# Editing a nanobody against a polyketide cyclase

The target is a polyketide cyclase from *Mycobacterium aquaticum*.

Target sequence: MAKARRSFEGSTRSSASAPQVWDVWTDPPRWPGGIIESASIDREFGVGARITVKGKGGPATASTVTQVESPRLWTGTSSFPGLSMRFEHQIDSVPDGTILTERVIMAGPLAGLAAMFIGPRLATAFVSSTARIAEIAERH

Starting nanobody, numbered sequentially along the chain: QVQLQESGGGLVQPGGSLRLSCAASGTGASLIAMGWYRQAPGKERELVASIFLGEFTNYAESVEGRFTISRDNVKNTLYLQMNSLKPEDTAMYYCRDSLSNSWGQGTQVTVSS

Here is the predicted structure of the unmutated complex.
Amino acid sequence: MAKARRSFEGSTRSSASAPQVWDVWTDPPRWPGGIIESASIDREFGVGARITVKGKGGPATASTVTQVESPRLWTGTSSFPGLSMRFEHQIDSVPDGTILTERVIMAGPLAGLAAMFIGPRLATAFVSSTARIAEIAERH
Amino acid sequence: QVQLQESGGGLVQPGGSLRLSCAASGTGASLIAMGWYRQAPGKERELVASIFLGEFTNYAESVEGRFTISRDNVKNTLYLQMNSLKPEDTAMYYCRDSLSNSWGQGTQVTVSS
Repeated sequence: MAKARRSFEGSTRSSASAPQVWDVWTDPPRWPGGIIESASIDREFGVGARITVKGKGGPATASTVTQVESPRLWTGTSSFPGLSMRFEHQIDSVPDGTILTERVIMAGPLAGLAAMFIGPRLATAFVSSTARIAEIAERH
Repeated sequence: QVQLQESGGGLVQPGGSLRLSCAASGTGASLIAMGWYRQAPGKERELVASIFLGEFTNYAESVEGRFTISRDNVKNTLYLQMNSLKPEDTAMYYCRDSLSNSWGQGTQVTVSS
């Protein structure tokens, strides 16, 4: 029996360098535009900082930064009863720029339902959000 | 064990509004993973709107911007606010609890001039 899918991702290729992408992706107040209506952070970016993002048509959601490996990876975690979601923000350097990947990993008793209810929409949203970050980074 | 009771359907003119209610009761009624579905004569049942963990909403493209799903934790009731109704919204509307795989009996919405 195949297990239910618990991870979803989306990617964008950018001409910006990893440090340029990193500076944007770790600075939530710069993100608004496209599908992102507002974004804020409660302190200097780093482990323990809390980021709140509101997408168009939805409620604000919050995550806590749990891992930072500049300039290639940082993670945010959102926790609910019976569900954890770890959001990975990955930057891979390539010869003429970077590849930005946003990925969610869902765990817990409700992960199967979460995958069904929100997973495919998150995958589509990650393509749009990585494209937004790339767009901002490329104007630097 | 979860019982779902829909209400609020009826006959309405194009451009009108209705609010559907789904009262949940019984052991395990929690409103964690809820949805509204509809079925018009001769068509397959389709998802209209869903809400997960009271935060994550999703809408069919045909209703986005016109319909709003919500819940009342005190009354243990799921709602569908339906604005700017069109004849193509005519259908039997069903409430579903995906956690318990329970369905209500449905409530009819008819939009005609």

Every structure and outcome here is a computed prediction, not a measurement.

## CDR1 and the target's Leu110

How does the I32F variant stack up against the starting design, our first reference? Far behind it in predicted binding. The binder's Ile32 only grazes the target's loop residue Leu110, and with phenylalanine there the complex cannot be modelled reliably. The larger, rigid ring may not fit. The edit is dropped.

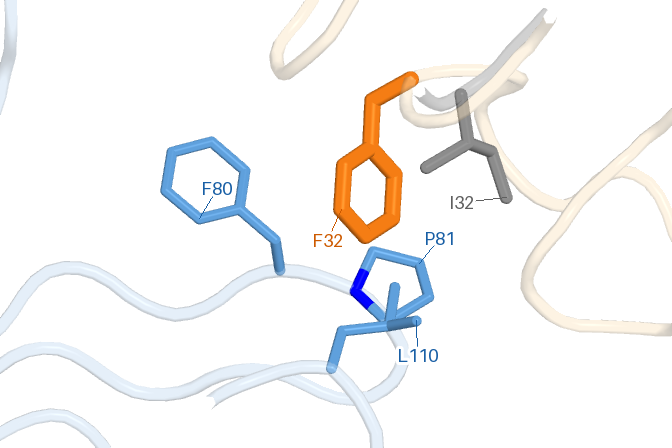
I32F near the target's Phe80, Pro81 and Leu110, with the old side chain gray, the new one orange and target residues blue. Dashes in these pictures mark polar contacts in a single prediction; a bond that most other predictions lack is treated as absent in the text.

## Around the target's Pro59 and Phe117

Do E55V and S98H together cost us anything in binding? No, they are predicted to gain binding. In CDR2, Glu55 only brushes the target's Pro59, Thr61 and Phe80, whereas valine rests against Pro59, plausibly suiting this largely nonpolar patch better than a charge does. In CDR3, histidine keeps serine's contact with the target's Phe117, while neighbouring Leu99 loses its packing against the target's Leu113. Neither edit can be credited alone, and both enter the reference.

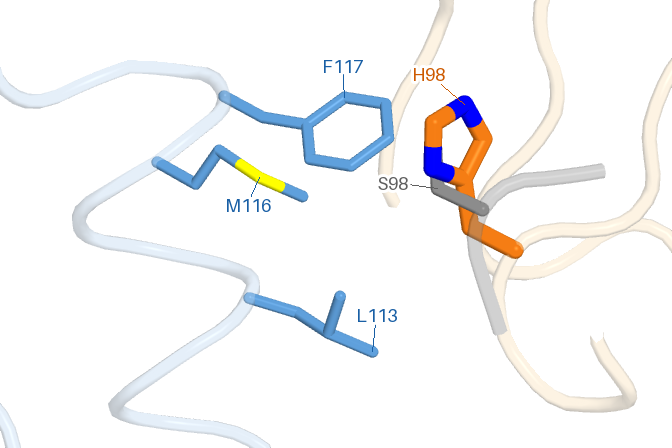
S98H beside the target's Leu113, Met116 and Phe117.

Does combining S50W, V55I and N58H strengthen, weaken or preserve binding? It weakens it, by this estimate. Trp50 extends serine's contact with the target's Phe117 to Leu113 and Ile118, and Ile55 stays on the target's Pro59. However, Asn58's hydrogen bonds to the target's Phe117 backbone and Arg121 give way to histidine packing against Phe117, and the binder's Phe56 leaves the target's Phe80. The added packing may not repay those losses. The reference stands.

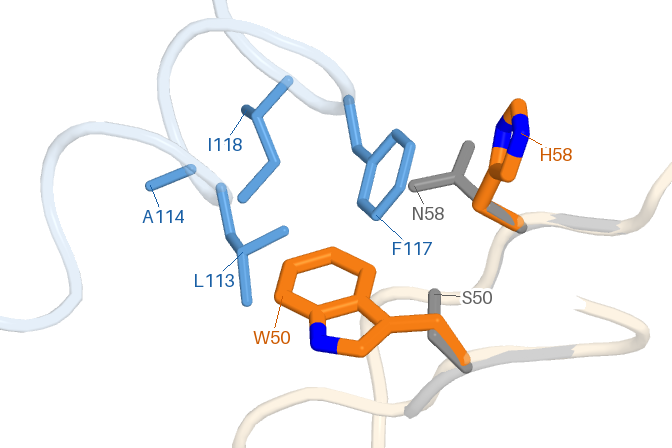
S50W and N58H with the target's Leu113, Ala114, Phe117 and Ile118, the old binder laid onto the new pose.

Will the target be bound less tightly after I32L, I51L and V55I? No, more tightly, according to the prediction. Ile55 keeps valine's contact with the target's Pro59 and also reaches Phe80. Position 32 still only skims the target's Leu110, and position 51 gives up a marginal contact with the target's Phe117. Isoleucine's extra carbon is a plausible source of the gain, though the trial does not isolate it. All three edits are carried forward.

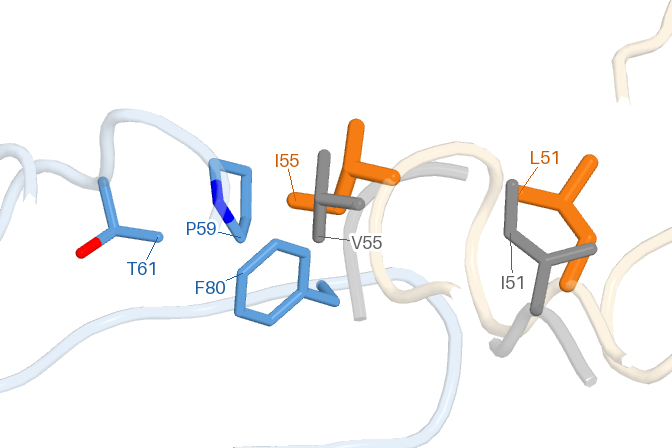
V55I and I51L with the target's Pro59, Thr61 and Phe80.

## The aromatic residues of CDR2 and their surroundings

Do S50I and F56Y strengthen binding? No, predicted binding gets much weaker. Ile50 adds the target's Leu113 to serine's Phe117 contact. Phe56 lies against the target's Pro59, Thr61, Phe80 and Ile118, whereas tyrosine, in a shifted pose, meets Phe117, Ile118 and Arg121. Despite new contacts elsewhere, the binder loses Leu53's packing on Phe80, His98's on Phe117 and Thr57's backbone hydrogen bond to Arg121. Either the hydroxyl or the bulk at position 50 could drive the shift. Neither edit is kept.

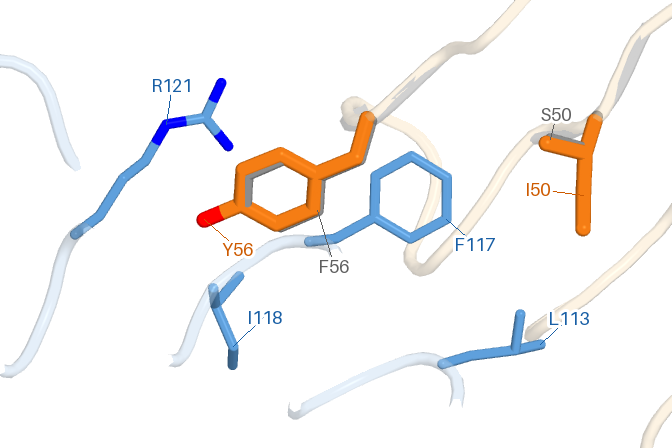
F56Y and S50I with the target's Leu113, Phe117, Ile118 and Arg121, the old binder laid onto the new pose.

How does a variant with F56S and L99V compare with the reference? It is predicted to fall behind. Of Phe56's target partners, serine retains Ile118 but loses Pro59, Thr61 and Phe80, probably because it is too small to span them. Val99 scarcely reaches the target's Leu110 and Leu113, where leucine sat snugly. The binder's Leu53 picks up the target's Leu83 and Leu110, apparently without making up the difference. The reference is unchanged.

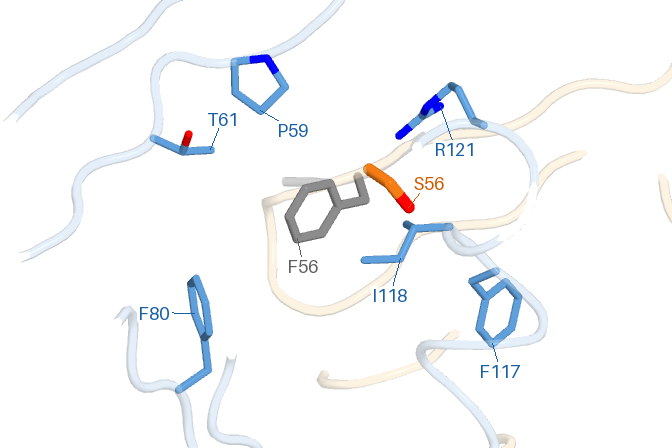
F56S among the target's Pro59, Thr61, Phe80 and Ile118.

Does A33L cost us any binding? Yes, the predicted loss is large. In CDR1, Ala33 lightly touches the target's helical Leu113 and Phe117, and the leucine variant finds no dependable pose. A light contact need not mean spare room, and this site may suit only a small side chain. Alanine stays.

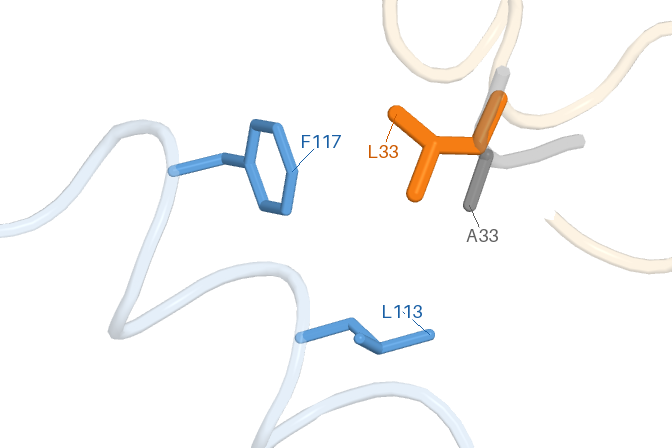
A33L beside the target's Leu113 and Phe117.

What is the best estimate for F52Q, I55R and F56W: stronger, weaker or preserved binding? Much weaker, as computed. In the reference, Phe52 covers the target's Leu113, Ala114 and Phe117, while Ile55 and Phe56 share its Pro59 and Phe80. The variant cannot be placed with confidence. Polarity, charge and a larger ring could each disturb this hydrophobic fit, and all three edits are discarded.

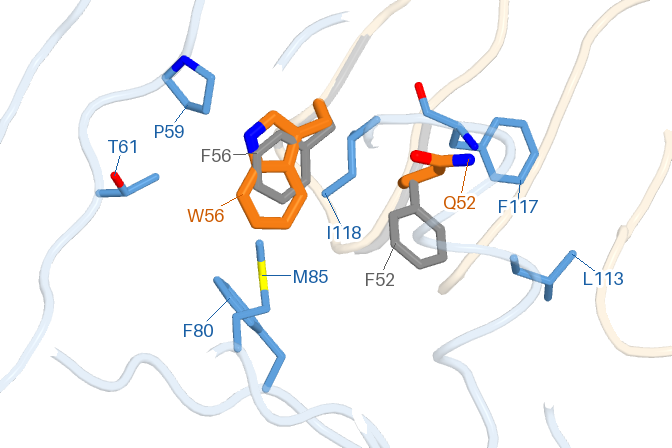
F52Q and F56W with the target's Pro59, Phe80, Leu113 and Phe117, the variant laid onto the reference pose.

## Around the target's Ile118 and Arg121

Will the target be held less tightly after N58V? Yes, far less tightly in the prediction. The binder's Asn58 hydrogen-bonds to the target's Phe117 backbone and to Arg121, whereas valine merely leans on Arg121. Its side chain cannot form hydrogen bonds, which likely contributes to the loss. Asparagine stays.

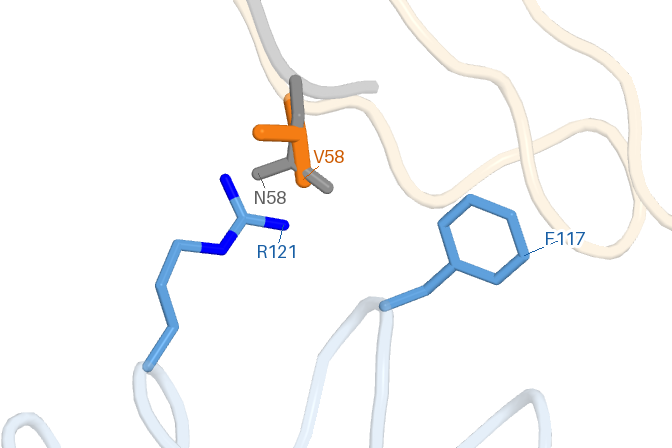
N58V beside the target's Phe117 and Arg121.

Does pairing A33I with N58T strengthen binding? No, modelled binding gets far weaker. Ile33 presses on the target's Phe117, which alanine only grazed. Thr58 contacts the target's Ile118 but, despite its hydroxyl, does not reproduce asparagine's hydrogen bonds. Crowding at 33, the lost bonds or both could be responsible. The reference remains.

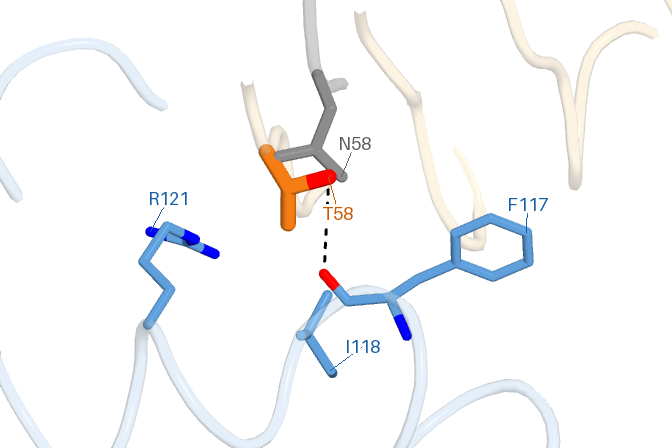
N58T with the target's Phe117, Ile118 and Arg121.

Where does a variant with F56K and H98Q stand against the reference? Far behind in predicted binding. The edits remove the ring that bridges the target's Pro59, Thr61, Phe80 and Ile118, and the ring lying against its Phe117. No reliable pose emerges. A charged lysine seems ill suited to that nonpolar site, although glutamine may share the blame. Both edits are set aside.

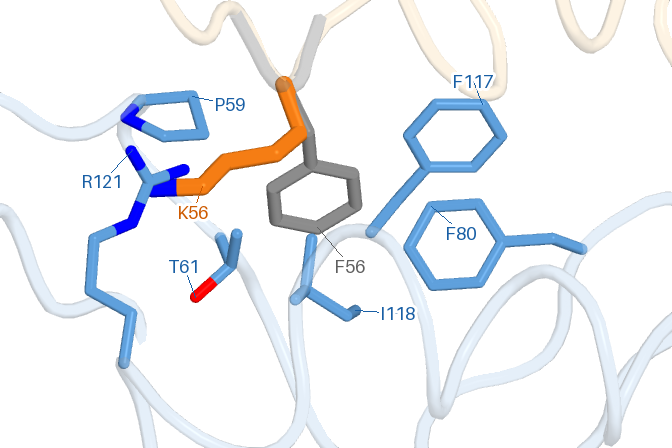
F56K with the target's Pro59, Thr61, Phe80 and Ile118, the variant laid onto the reference pose.

## The target's Leu110 and the adjoining helix

Does L99V alone cost us anything? No, it is predicted to gain binding. The shorter valine mostly withdraws from the target's Leu110 and Leu113, while the binder's Leu32 gains the target's Pro81 and the binder's Phe52 gains Ile118. Trimming CDR3 may let the other loops settle closer. This also points to F56S as the liability in the earlier pairing. Val99 joins the reference.

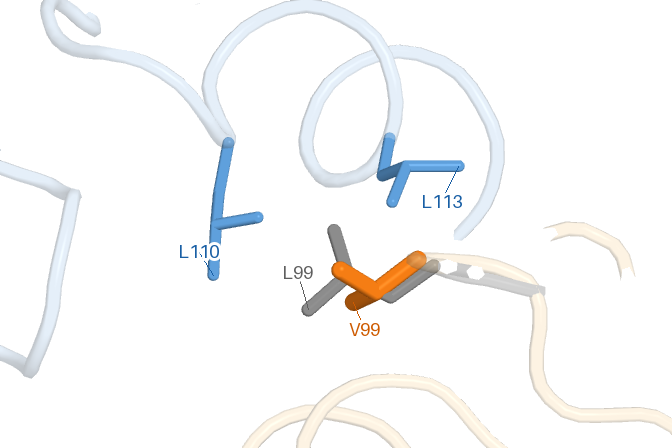
L99V beside the target's Leu110 and Leu113.

Would L32D with F52N strengthen, weaken or preserve binding? They weaken it greatly, by this estimate. Leu32 rests on the target's Pro81 and Leu110, and Phe52 on its Leu83, Leu113, Ala114, Phe117 and Ile118. With aspartate and asparagine there is no trustworthy pose, plausibly because these nonpolar partners cannot repay polar groups for shedding water. Neither edit is retained.

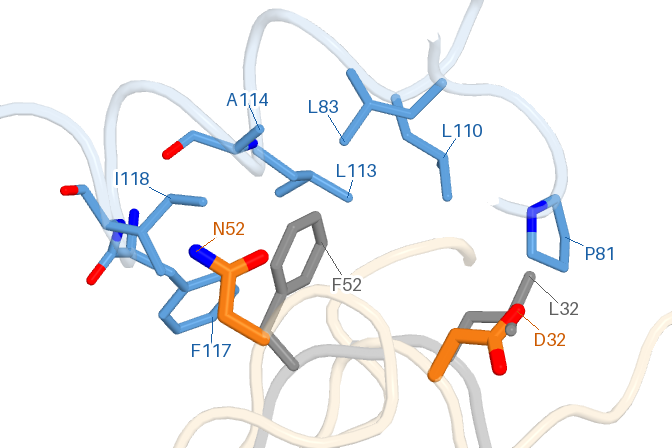
F52N and L32D with the target's Pro81, Leu83, Leu110 and Phe117, the variant laid onto the reference pose.

Will the target be bound less tightly after S50W, N58H and S100T? No, about equally tightly, as modelled. Trp50 adds the target's Ile118 to serine's Phe117 contact. His58 loses the hydrogen bond to the target's Phe117 backbone and just brushes Arg121, while position 100 makes no lasting contact either way. New packing may offset the lost bond. In this reference Asn58 already lacks its bond to Arg121, perhaps making it cheaper to replace than before. With no gain, the reference stands.

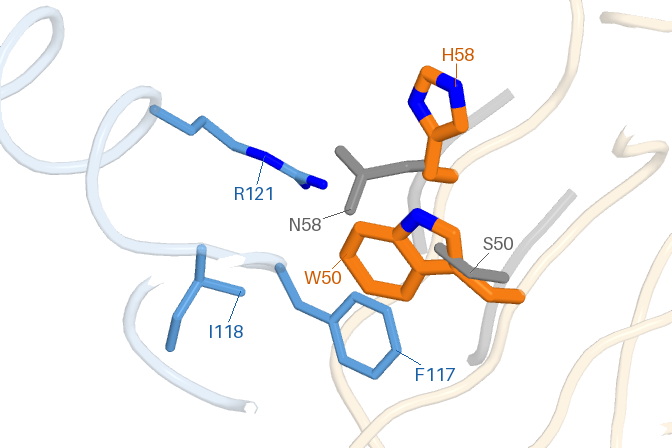
S50W and N58H with the target's Phe117, Ile118 and Arg121.

Do F52Y, F56A and T57F strengthen binding? No, binding is expected to be far weaker. The edits add a hydroxyl to the ring on the target's helix, remove the ring on its Pro59 and Phe80, and enlarge a threonine that only grazed its Arg121. The pose becomes uncertain, so contacts cannot show which matters most. None is kept.

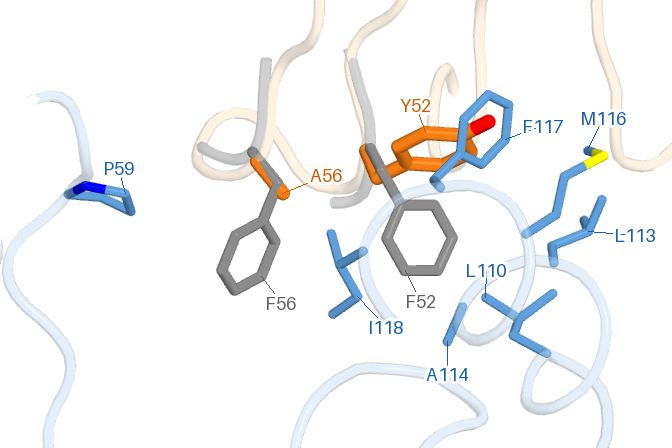
F52Y and F56A with the target's Pro59, Leu113, Phe117 and Ile118, the variant laid onto the reference pose.

## The whole interface

The best design carries I32L, I51L, E55I, S98H and L99V. It is predicted to bind far better than the start, with a confidently modelled interface.

Its sequence: QVQLQESGGGLVQPGGSLRLSCAASGTGASLLAMGWYRQAPGKERELVASLFLGIFTNYAESVEGRFTISRDNVKNTLYLQMNSLKPEDTAMYYCRDHVSNSWGQGTQVTVSS

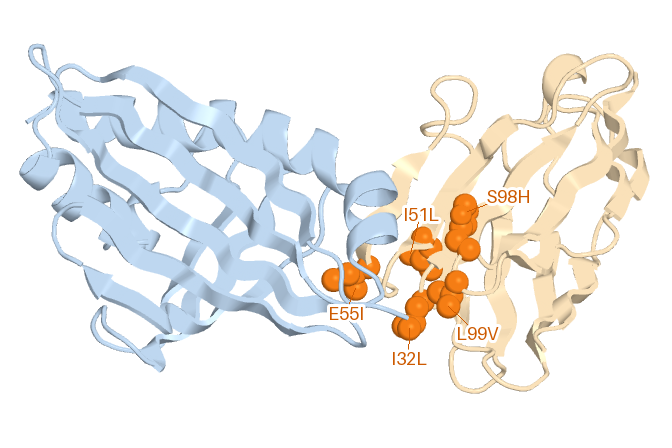
The final complex, with the target pale blue, the binder pale orange and side chains that differ from the start as orange spheres.

The predictions favor a mostly hydrophobic interface led by CDR2. They favor phenylalanine at 52, against the target's Leu83 and its helix from Leu113 to Ile118, and at 56, bridging its Pro59, Thr61, Phe80 and Ile118. Aliphatic Leu53 and Ile55 add cover on the target's Phe80. Asparagine at 58 supplies a hydrogen bond to the target's Phe117 backbone, while the binder's Ser50 and His98 pack against that same residue.

Around this core, modest size is favored: leucine at 32 against the target's Pro81 and Leu110, alanine at 33 and valine at 99. Single edits argue against phenylalanine at 32, leucine at 33 and valine at 58. Combined edits suggest, less directly, avoiding charge at 32 or 55 and leaving both CDR2 phenylalanines intact, since even variants with other aromatic rings there are predicted to fare poorly.